Engineer: The target is ribosome-recycling factor from a Candidatus Saccharibacteria bacterium, possibly just one domain of it. A nanobody sits against a mostly helical site.

The target sequence is MNTQLLKQAEEKMKAALDHLKGELTGVRSGRANAGLVDSIKVNVYGQETPLKAIATISTPDAKTIQIQPWDASNLASIEKAISSKETLGLNPNNDGHVIRINVPPMSEETRTQMVKLIHEKAETATISLRNARHEAINDAKVAEKDKLLSQDDLSRLEKDANALIDTYQKQMHELTSAKEIELMQT

The starting nanobody is QVQLQESGGGLVQPGGSLRLSCSASGSNFRISIMGWYRQALGKQRELVANISDTGRTAYIDSVKGRFTISRDNAKNMVYLQMNSLKPEDTAVYFCNALGRRTDGGYDFKIYWGQGTQVTVSS

In silico complex, binder last:
Amino acid sequence: MNTQLLKQAEEKMKAALDHLKGELTGVRSGRANAGLVDSIKVNVYGQETPLKAIATISTPDAKTIQIQPWDASNLASIEKAISSKETLGLNPNNDGHVIRINVPPMSEETRTQMVKLIHEKAETATISLRNARHEAINDAKVAEKDKLLSQDDLSRLEKDANALIDTYQKQMHELTSAKEIELMQT
Amino acid sequence: QVQLQESGGGLVQPGGSLRLSCSASGSNFRISIMGWYRQALGKQRELVANISDTGRTAYIDSVKGRFTISRDNAKNMVYLQMNSLKPEDTAVYFCNALGRRTDGGYDFKIYWGQGTQVTVSS
Repeated sequence: MNTQLLKQAEEKMKAALDHLKGELTGVRSGRANAGLVDSIKVNVYGQETPLKAIATISTPDAKTIQIQPWDASNLASIEKAISSKETLGLNPNNDGHVIRINVPPMSEETRTQMVKLIHEKAETATISLRNARHEAINDAKVAEKDKLLSQDDLSRLEKDANALIDTYQKQMHELTSAKEIELMQT
Repeated sequence: QVQLQESGGGLVQPGGSLRLSCSASGSNFRISIMGWYRQALGKQRELVANISDTGRTAYIDSVKGRFTISRDNAKNMVYLQMNSLKPEDTAVYFCNALGRRTDGGYDFKIYWGQGTQVTVSS
């Protein structure tokens, strides 16, 4: 009973950690990659549409993002959507056929904005850890009321759940620290 | 406000060693990354080494194996042990820190020291 509840909680906490890892790969590192523009939505025919749904995104070299829309009529809307995203600090160049973005050297202001984004994503992941712990403890309280666990079993599970979340919080801190080191290098 | 103060620079012969120190002082800040940059005459400032509050380090290739960065979180100190120094290591070395306000929010700022001269010549 206790082992199963803790196993389920750890699976959820691992999923939260894995999600944070994925979120952090999308944070700008000073090199051109498609992840720099993945969050951009473009107004197409009055609807907010993901950029990757209306264009091919490539990186012909380490400093350049190239965006090839299916329909050239979307070029201006794509350009506007990119330049409107102030926190990315990207300046698109529209030549009438493709949009090219030269990824500039990261300014101190842009760098601190990216650090802020890292911490926002980490806070969201921390909430997921707390929810997983809360669910495990609530399930254990129900089982104790149903006489499937003793009061001693419930107390032990609470201690083990607290140790478990501490482990994953430390791993999340290490992920954010690693990304901060990467940002300070570029 | 965070203030960074470097020490330990000087003149040394090729193959010699120096140890740079930097202290961070101030109120209402937590320092996440500390590090060292250098700027040679007529060159752009370049990273030398960084270290996080978890002890994760990064170095540029030209100093790997010769330089060691370390940190004392309790004292807000960062150190750079420089061994096997070469003339091309001659530069002004700047302490650097990424800090966050402790009064809430996600306001981050990068702080720089005034620099300490390291000269490697025969």

Analyst: The site spans target E108 to E123 and H173 to Q185. Numbering is sequential along each chain, without an antibody scheme. All structures and binding effects here are computed predictions, with none measured in a laboratory.

Engineer: What happens with nanobody changes I33V and Y106Q?

Analyst: I33 in CDR1 rests on target E180, I181 and M184, and Y106 in CDR3 on K116, H119 and E120. The pair is superior by the score and becomes the working design. V33 keeps all three partners, Q106 only grazes K116, and nanobody S32 gains a hydrogen bond to E180. Trimming position 33 may let CDR1 settle closer, but neither change is isolated.

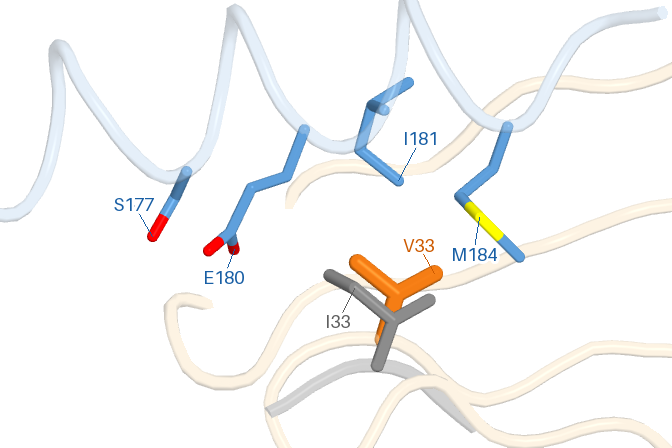
I33V near target E180, I181 and M184, with the old side chain gray, the new one orange and target residues blue. Throughout, dashed lines are the polar contacts of just the one model drawn; the text counts only contacts that most of the models share.

Engineer: What about S32R, replacing the serine bonded to target E180?

Analyst: It is predicted to destabilize the complex greatly and is dropped. No reliable pose emerges, so contacts cannot explain why arginine fares poorly in this background.

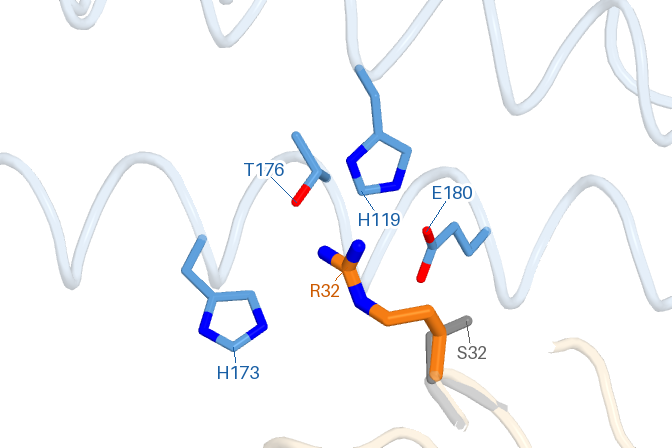
S32R overlaid on the earlier pose, near target H119, H173, T176 and E180.

Engineer: And D53G with L98F?

Analyst: D53 in CDR2 hydrogen-bonds to target H173 and S177, while L98 in CDR3 nestles against V115, E180 and M184. The result is far inferior by the score, with no dependable placement. Lost hydrogen bonds or a crowding ring could be responsible.

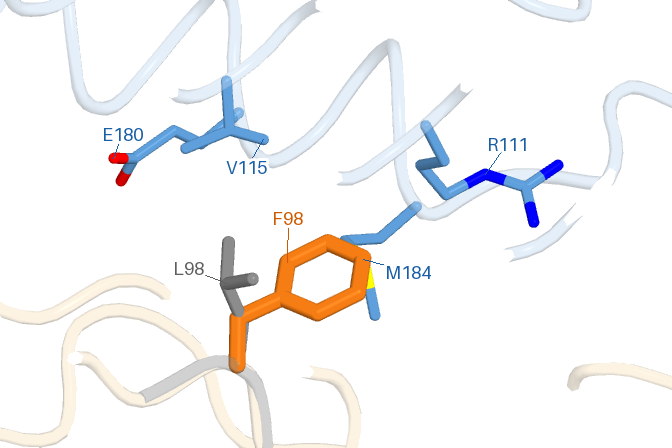
L98F overlaid on the earlier pose, near target V115, E180 and M184.

Engineer: How do I51D, S52N, R56K and F108L fare together?

Analyst: In CDR2, I51 brushes target I181, S52 lies against it, and R56 contacts A178 and I181 and forms a salt bridge with E174. F108 in CDR3 covers V115, K116 and H119. This step is predicted to destabilize the complex severely, leaving the pose uncertain. Aspartate at the normally inward-facing position 51 might disturb the fold, though any of the changes could contribute.

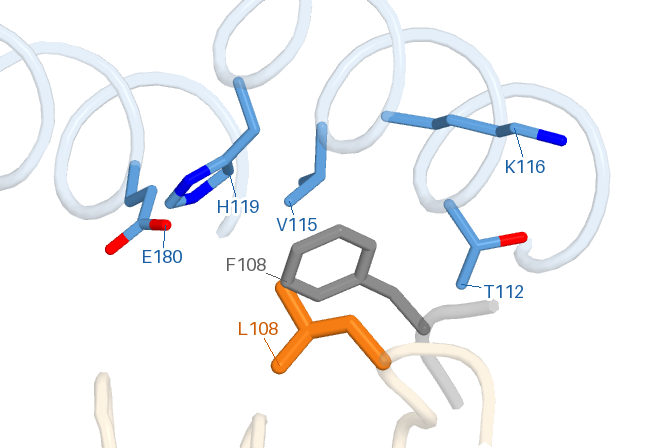
F108L overlaid on the earlier pose, near target V115, K116 and H119.

Engineer: Suppose S52F alone replaces that serine beside target I181.

Analyst: By the score it is much inferior, and the nanobody finds no convincing position. There is probably too little room for a ring against the helix.

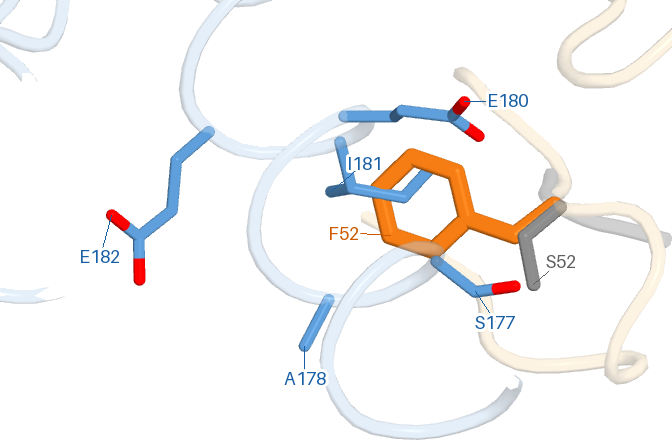
S52F overlaid on the earlier pose, near target S177, A178 and I181.

Engineer: What of V33T, T54G, R56K and F108Y?

Analyst: T54 in CDR2 touches target H173 and hydrogen-bonds to E174, and the others have the partners already described. The score is about level, so the working design stays. T33 bonds to E180, Y108 to H119, and nanobody N50 to the I181 backbone. However, G54 loses steady contact, K56 retains only A178, and D53 loses its bond to S177. Gains and losses may cancel.

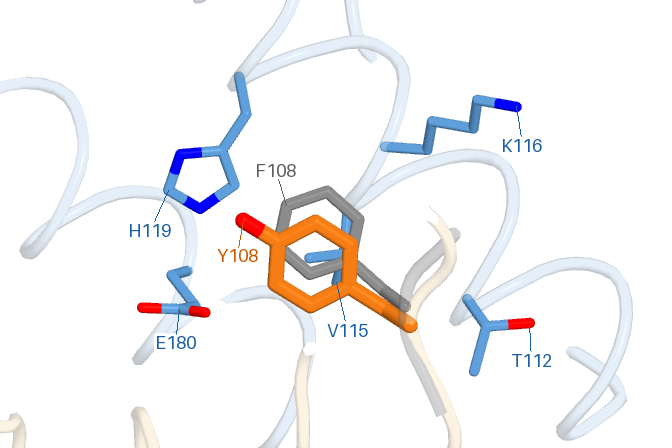
F108Y near target V115, K116 and H119.

Engineer: N50 in CDR2 leans on target I181. What does N50R do?

Analyst: The prediction is a strongly destabilized complex with no trustworthy pose. A long, charged side chain plausibly fits badly against that hydrophobic residue.

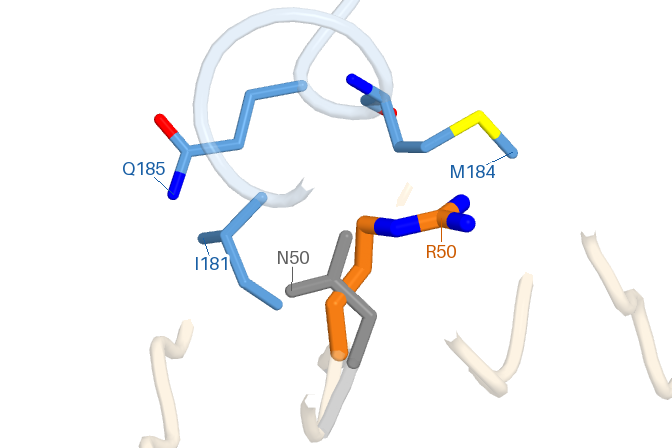
N50R overlaid on the earlier pose, near target I181, M184 and Q185.

Engineer: And S52G, removing the serine side chain from beside I181?

Analyst: Predicted stability is essentially unchanged, and it is not adopted. G52 only skims target S177 and I181, and nanobody A58 leaves Q185, but N50 bonds to the I181 backbone and T54 to S177. The serine hydroxyl appears dispensable.

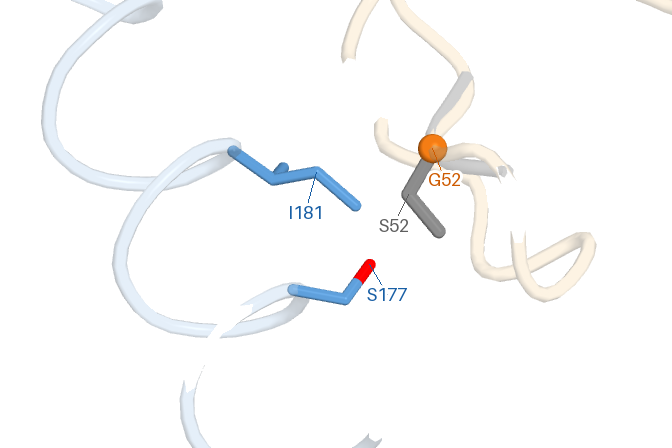
S52G near target S177 and I181.

Engineer: How about S32R with S52A, where the serines meet target E180 and I181 respectively?

Analyst: That combination is far inferior by the score. R32 forms a salt bridge with E180 and a hydrogen bond to H119, and A52 still meets I181. Nanobody A58 and I110 lose Q185 and T112 respectively, which hardly explains so large a drop. A salt bridge evidently guarantees little.

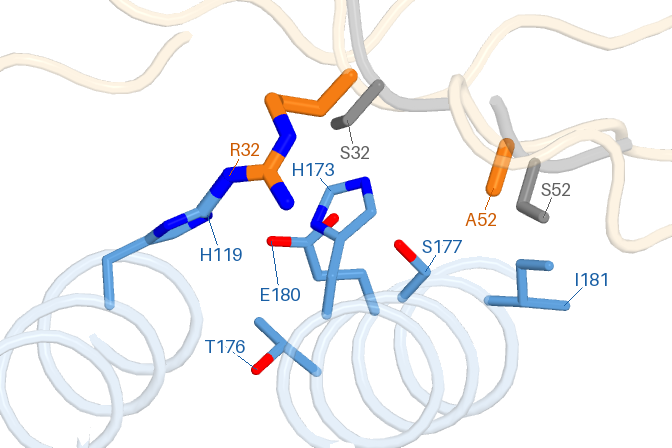
S32R and S52A near target H119, E180 and I181.

Engineer: What comes of R30I, S32R, T54I and Q106Y?

Analyst: R30 in CDR1 has no lasting target contact. S32 bonds to E180, T54 meets H173 and E174, and Q106 grazes K116. Together the changes are predicted to stabilize the complex, and all carry forward.

R32 pairs with E180 and lies along H119, while I54 covers H173, E174 and S177. The restored Y106 spans K116, H119, E120 and E123, hydrogen-bonding to E123. I30 stays clear, and R56 loses its salt bridge. Broader coverage of both helical stretches may help, and arginine at 32 seems to depend on its accompanying changes.

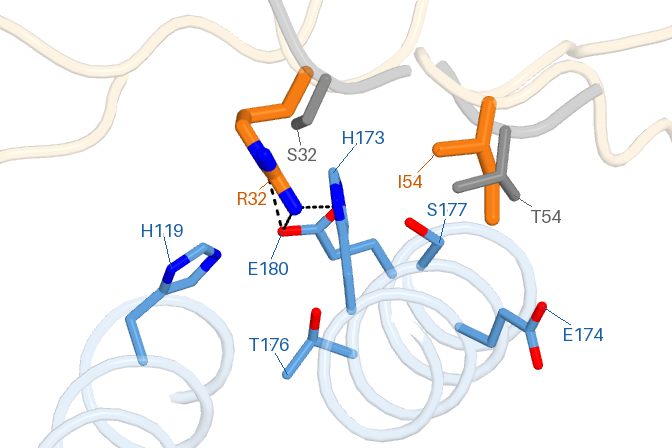
T54I and S32R near target H119, H173, E174, S177 and E180.

Engineer: F108 now touches target T112, V115, K116 and H119. What does F108Y do alone?

Analyst: It roughly ties by the score, so phenylalanine stays. Y108 keeps those partners and hydrogen-bonds to H119, but Y106 loses E120 and E123. One tyrosine's gain may come at the other's expense.

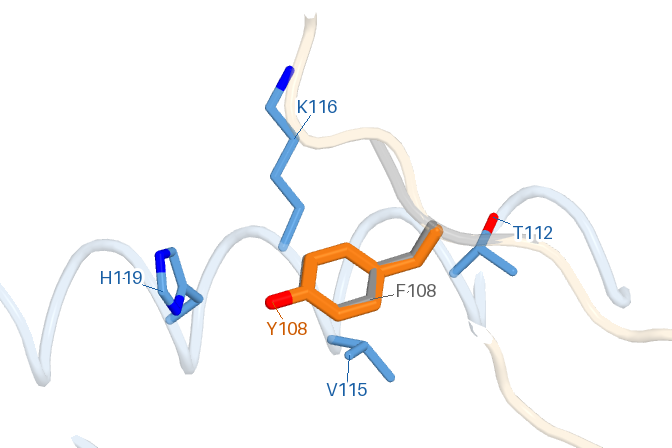
F108Y near target T112, V115, K116 and H119.

Engineer: And L98Y, at the leucine against target V115, E180 and M184?

Analyst: A large destabilization of the complex is predicted. Y98 retains only M184. Nanobody V33 loses E180, N50 loses I181, and framework Y37 loses its hydrogen bond to the M184 backbone. The ring probably wedges the surfaces apart, which would also fit the step containing L98F.

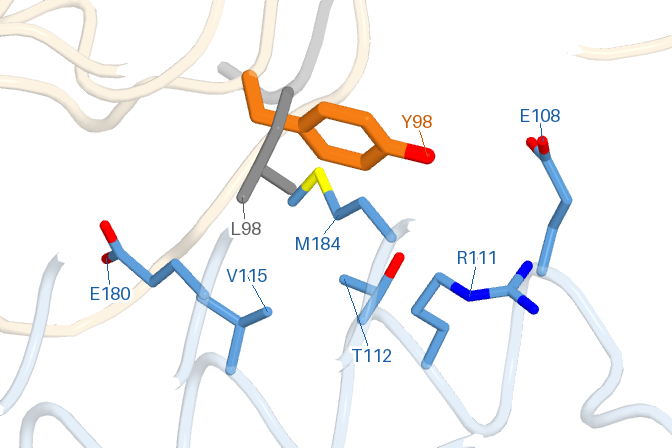
L98Y near target V115, E180 and M184.

Engineer: R101 in CDR3 has no steady target partner. What about R101Y?

Analyst: The variant is superior by the score and becomes the working design. Y101 has no steady partner either, but nanobody D107 gains a salt bridge with target K116 as F108 releases that lysine. The effect seems indirect, perhaps through loop shape or through freeing D107 from a nearby positive charge.

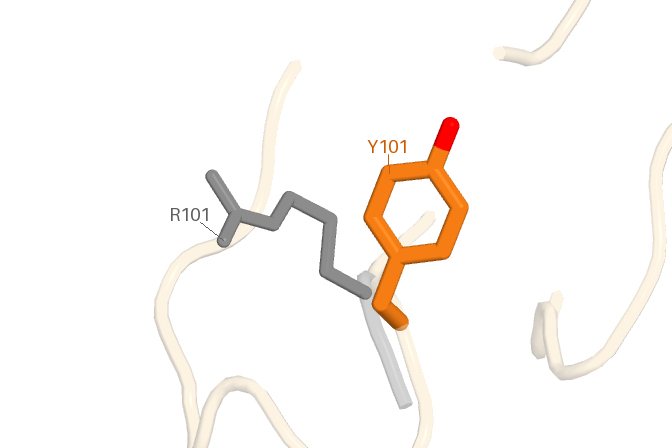
R101Y, with no target residue close enough to be drawn.

Engineer: S52 still lies against target I181. How does S52F fare in this background?

Analyst: Again it is predicted to destabilize the complex heavily, without a credible pose. The repetition supports a lack of space there.

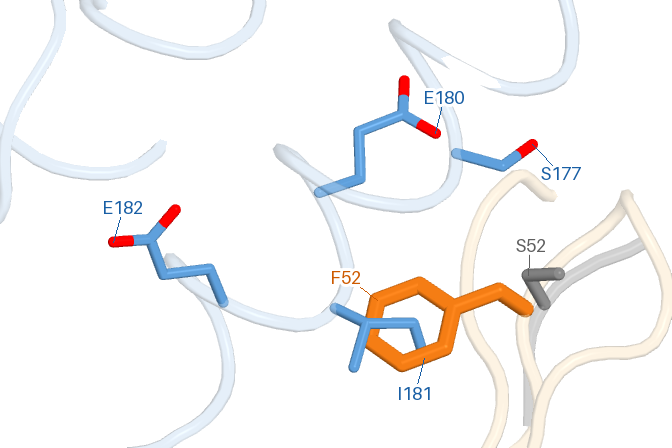
S52F overlaid on the earlier pose, near target S177, E180 and I181.

Engineer: What about I54S, L98I, Y106F and K109L?

Analyst: I54 covers target H173, E174 and S177, and L98 meets V115, E180 and M184. Y106 stretches from K116 to its hydrogen bond with E123, and K109 in CDR3 brushes T112. The set is far inferior by the score and is discarded.

S54 only bonds to E174, I98 keeps leucine's partners, F106 loses steady contact, and L109 skims T112 and K116. R56 regains its salt bridge, but V33 loses M184, D53 loses its S177 bond and F108 loses V115. Looser packing may be the cause, though no single change can be blamed.

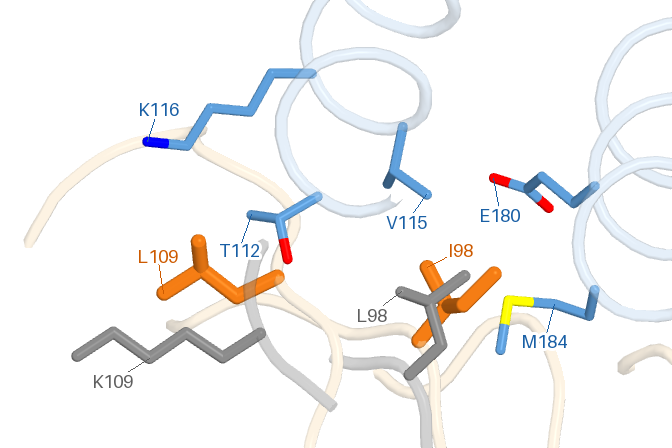
L98I and K109L near target T112, V115, K116, E180 and M184.

Engineer: Which design comes out best?

Analyst: The one carrying R30I, S32R, I33V, T54I and R101Y. It is far superior to the start by the score, with a confidently predicted interface.

Its sequence is QVQLQESGGGLVQPGGSLRLSCSASGSNFIIRVMGWYRQALGKQRELVANISDIGRTAYIDSVKGRFTISRDNAKNMVYLQMNSLKPEDTAVYFCNALGRYTDGGYDFKIYWGQGTQVTVSS

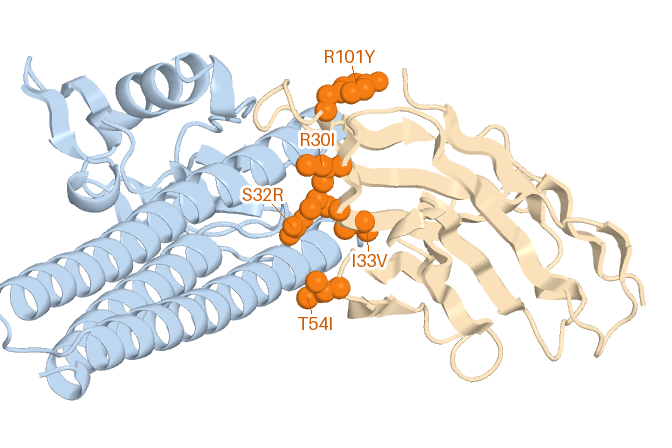
The whole final complex, with the target pale blue, the nanobody pale orange and side chains that differ from the start as orange spheres.

Engineer: What does this target want from a binder?

Analyst: The predictions favor compact hydrophobic side chains, nanobody V33 and L98, over target V115, E180, I181 and M184. They favor aromatic rings at 106 and 108 along H119, with tyrosine at 106 reaching E123, although glutamine there appears in one improved design. I54 covers the H173 region, and I110 covers E108, R111, T112 and M184.

Around this packing, D53 bonds to target H173 and S177, D107 pairs with K116, and framework Y37 and W112 bond to the M184 backbone and E108. R32 pairs with E180, but is favored only alongside other changes. Tyrosine at 101 is preferred to arginine despite making no steady contact.

The predictions favor keeping serine or glycine at 52, and avoiding rings at 52 and 98, arginine at 50, and new polar contacts that cost existing packing.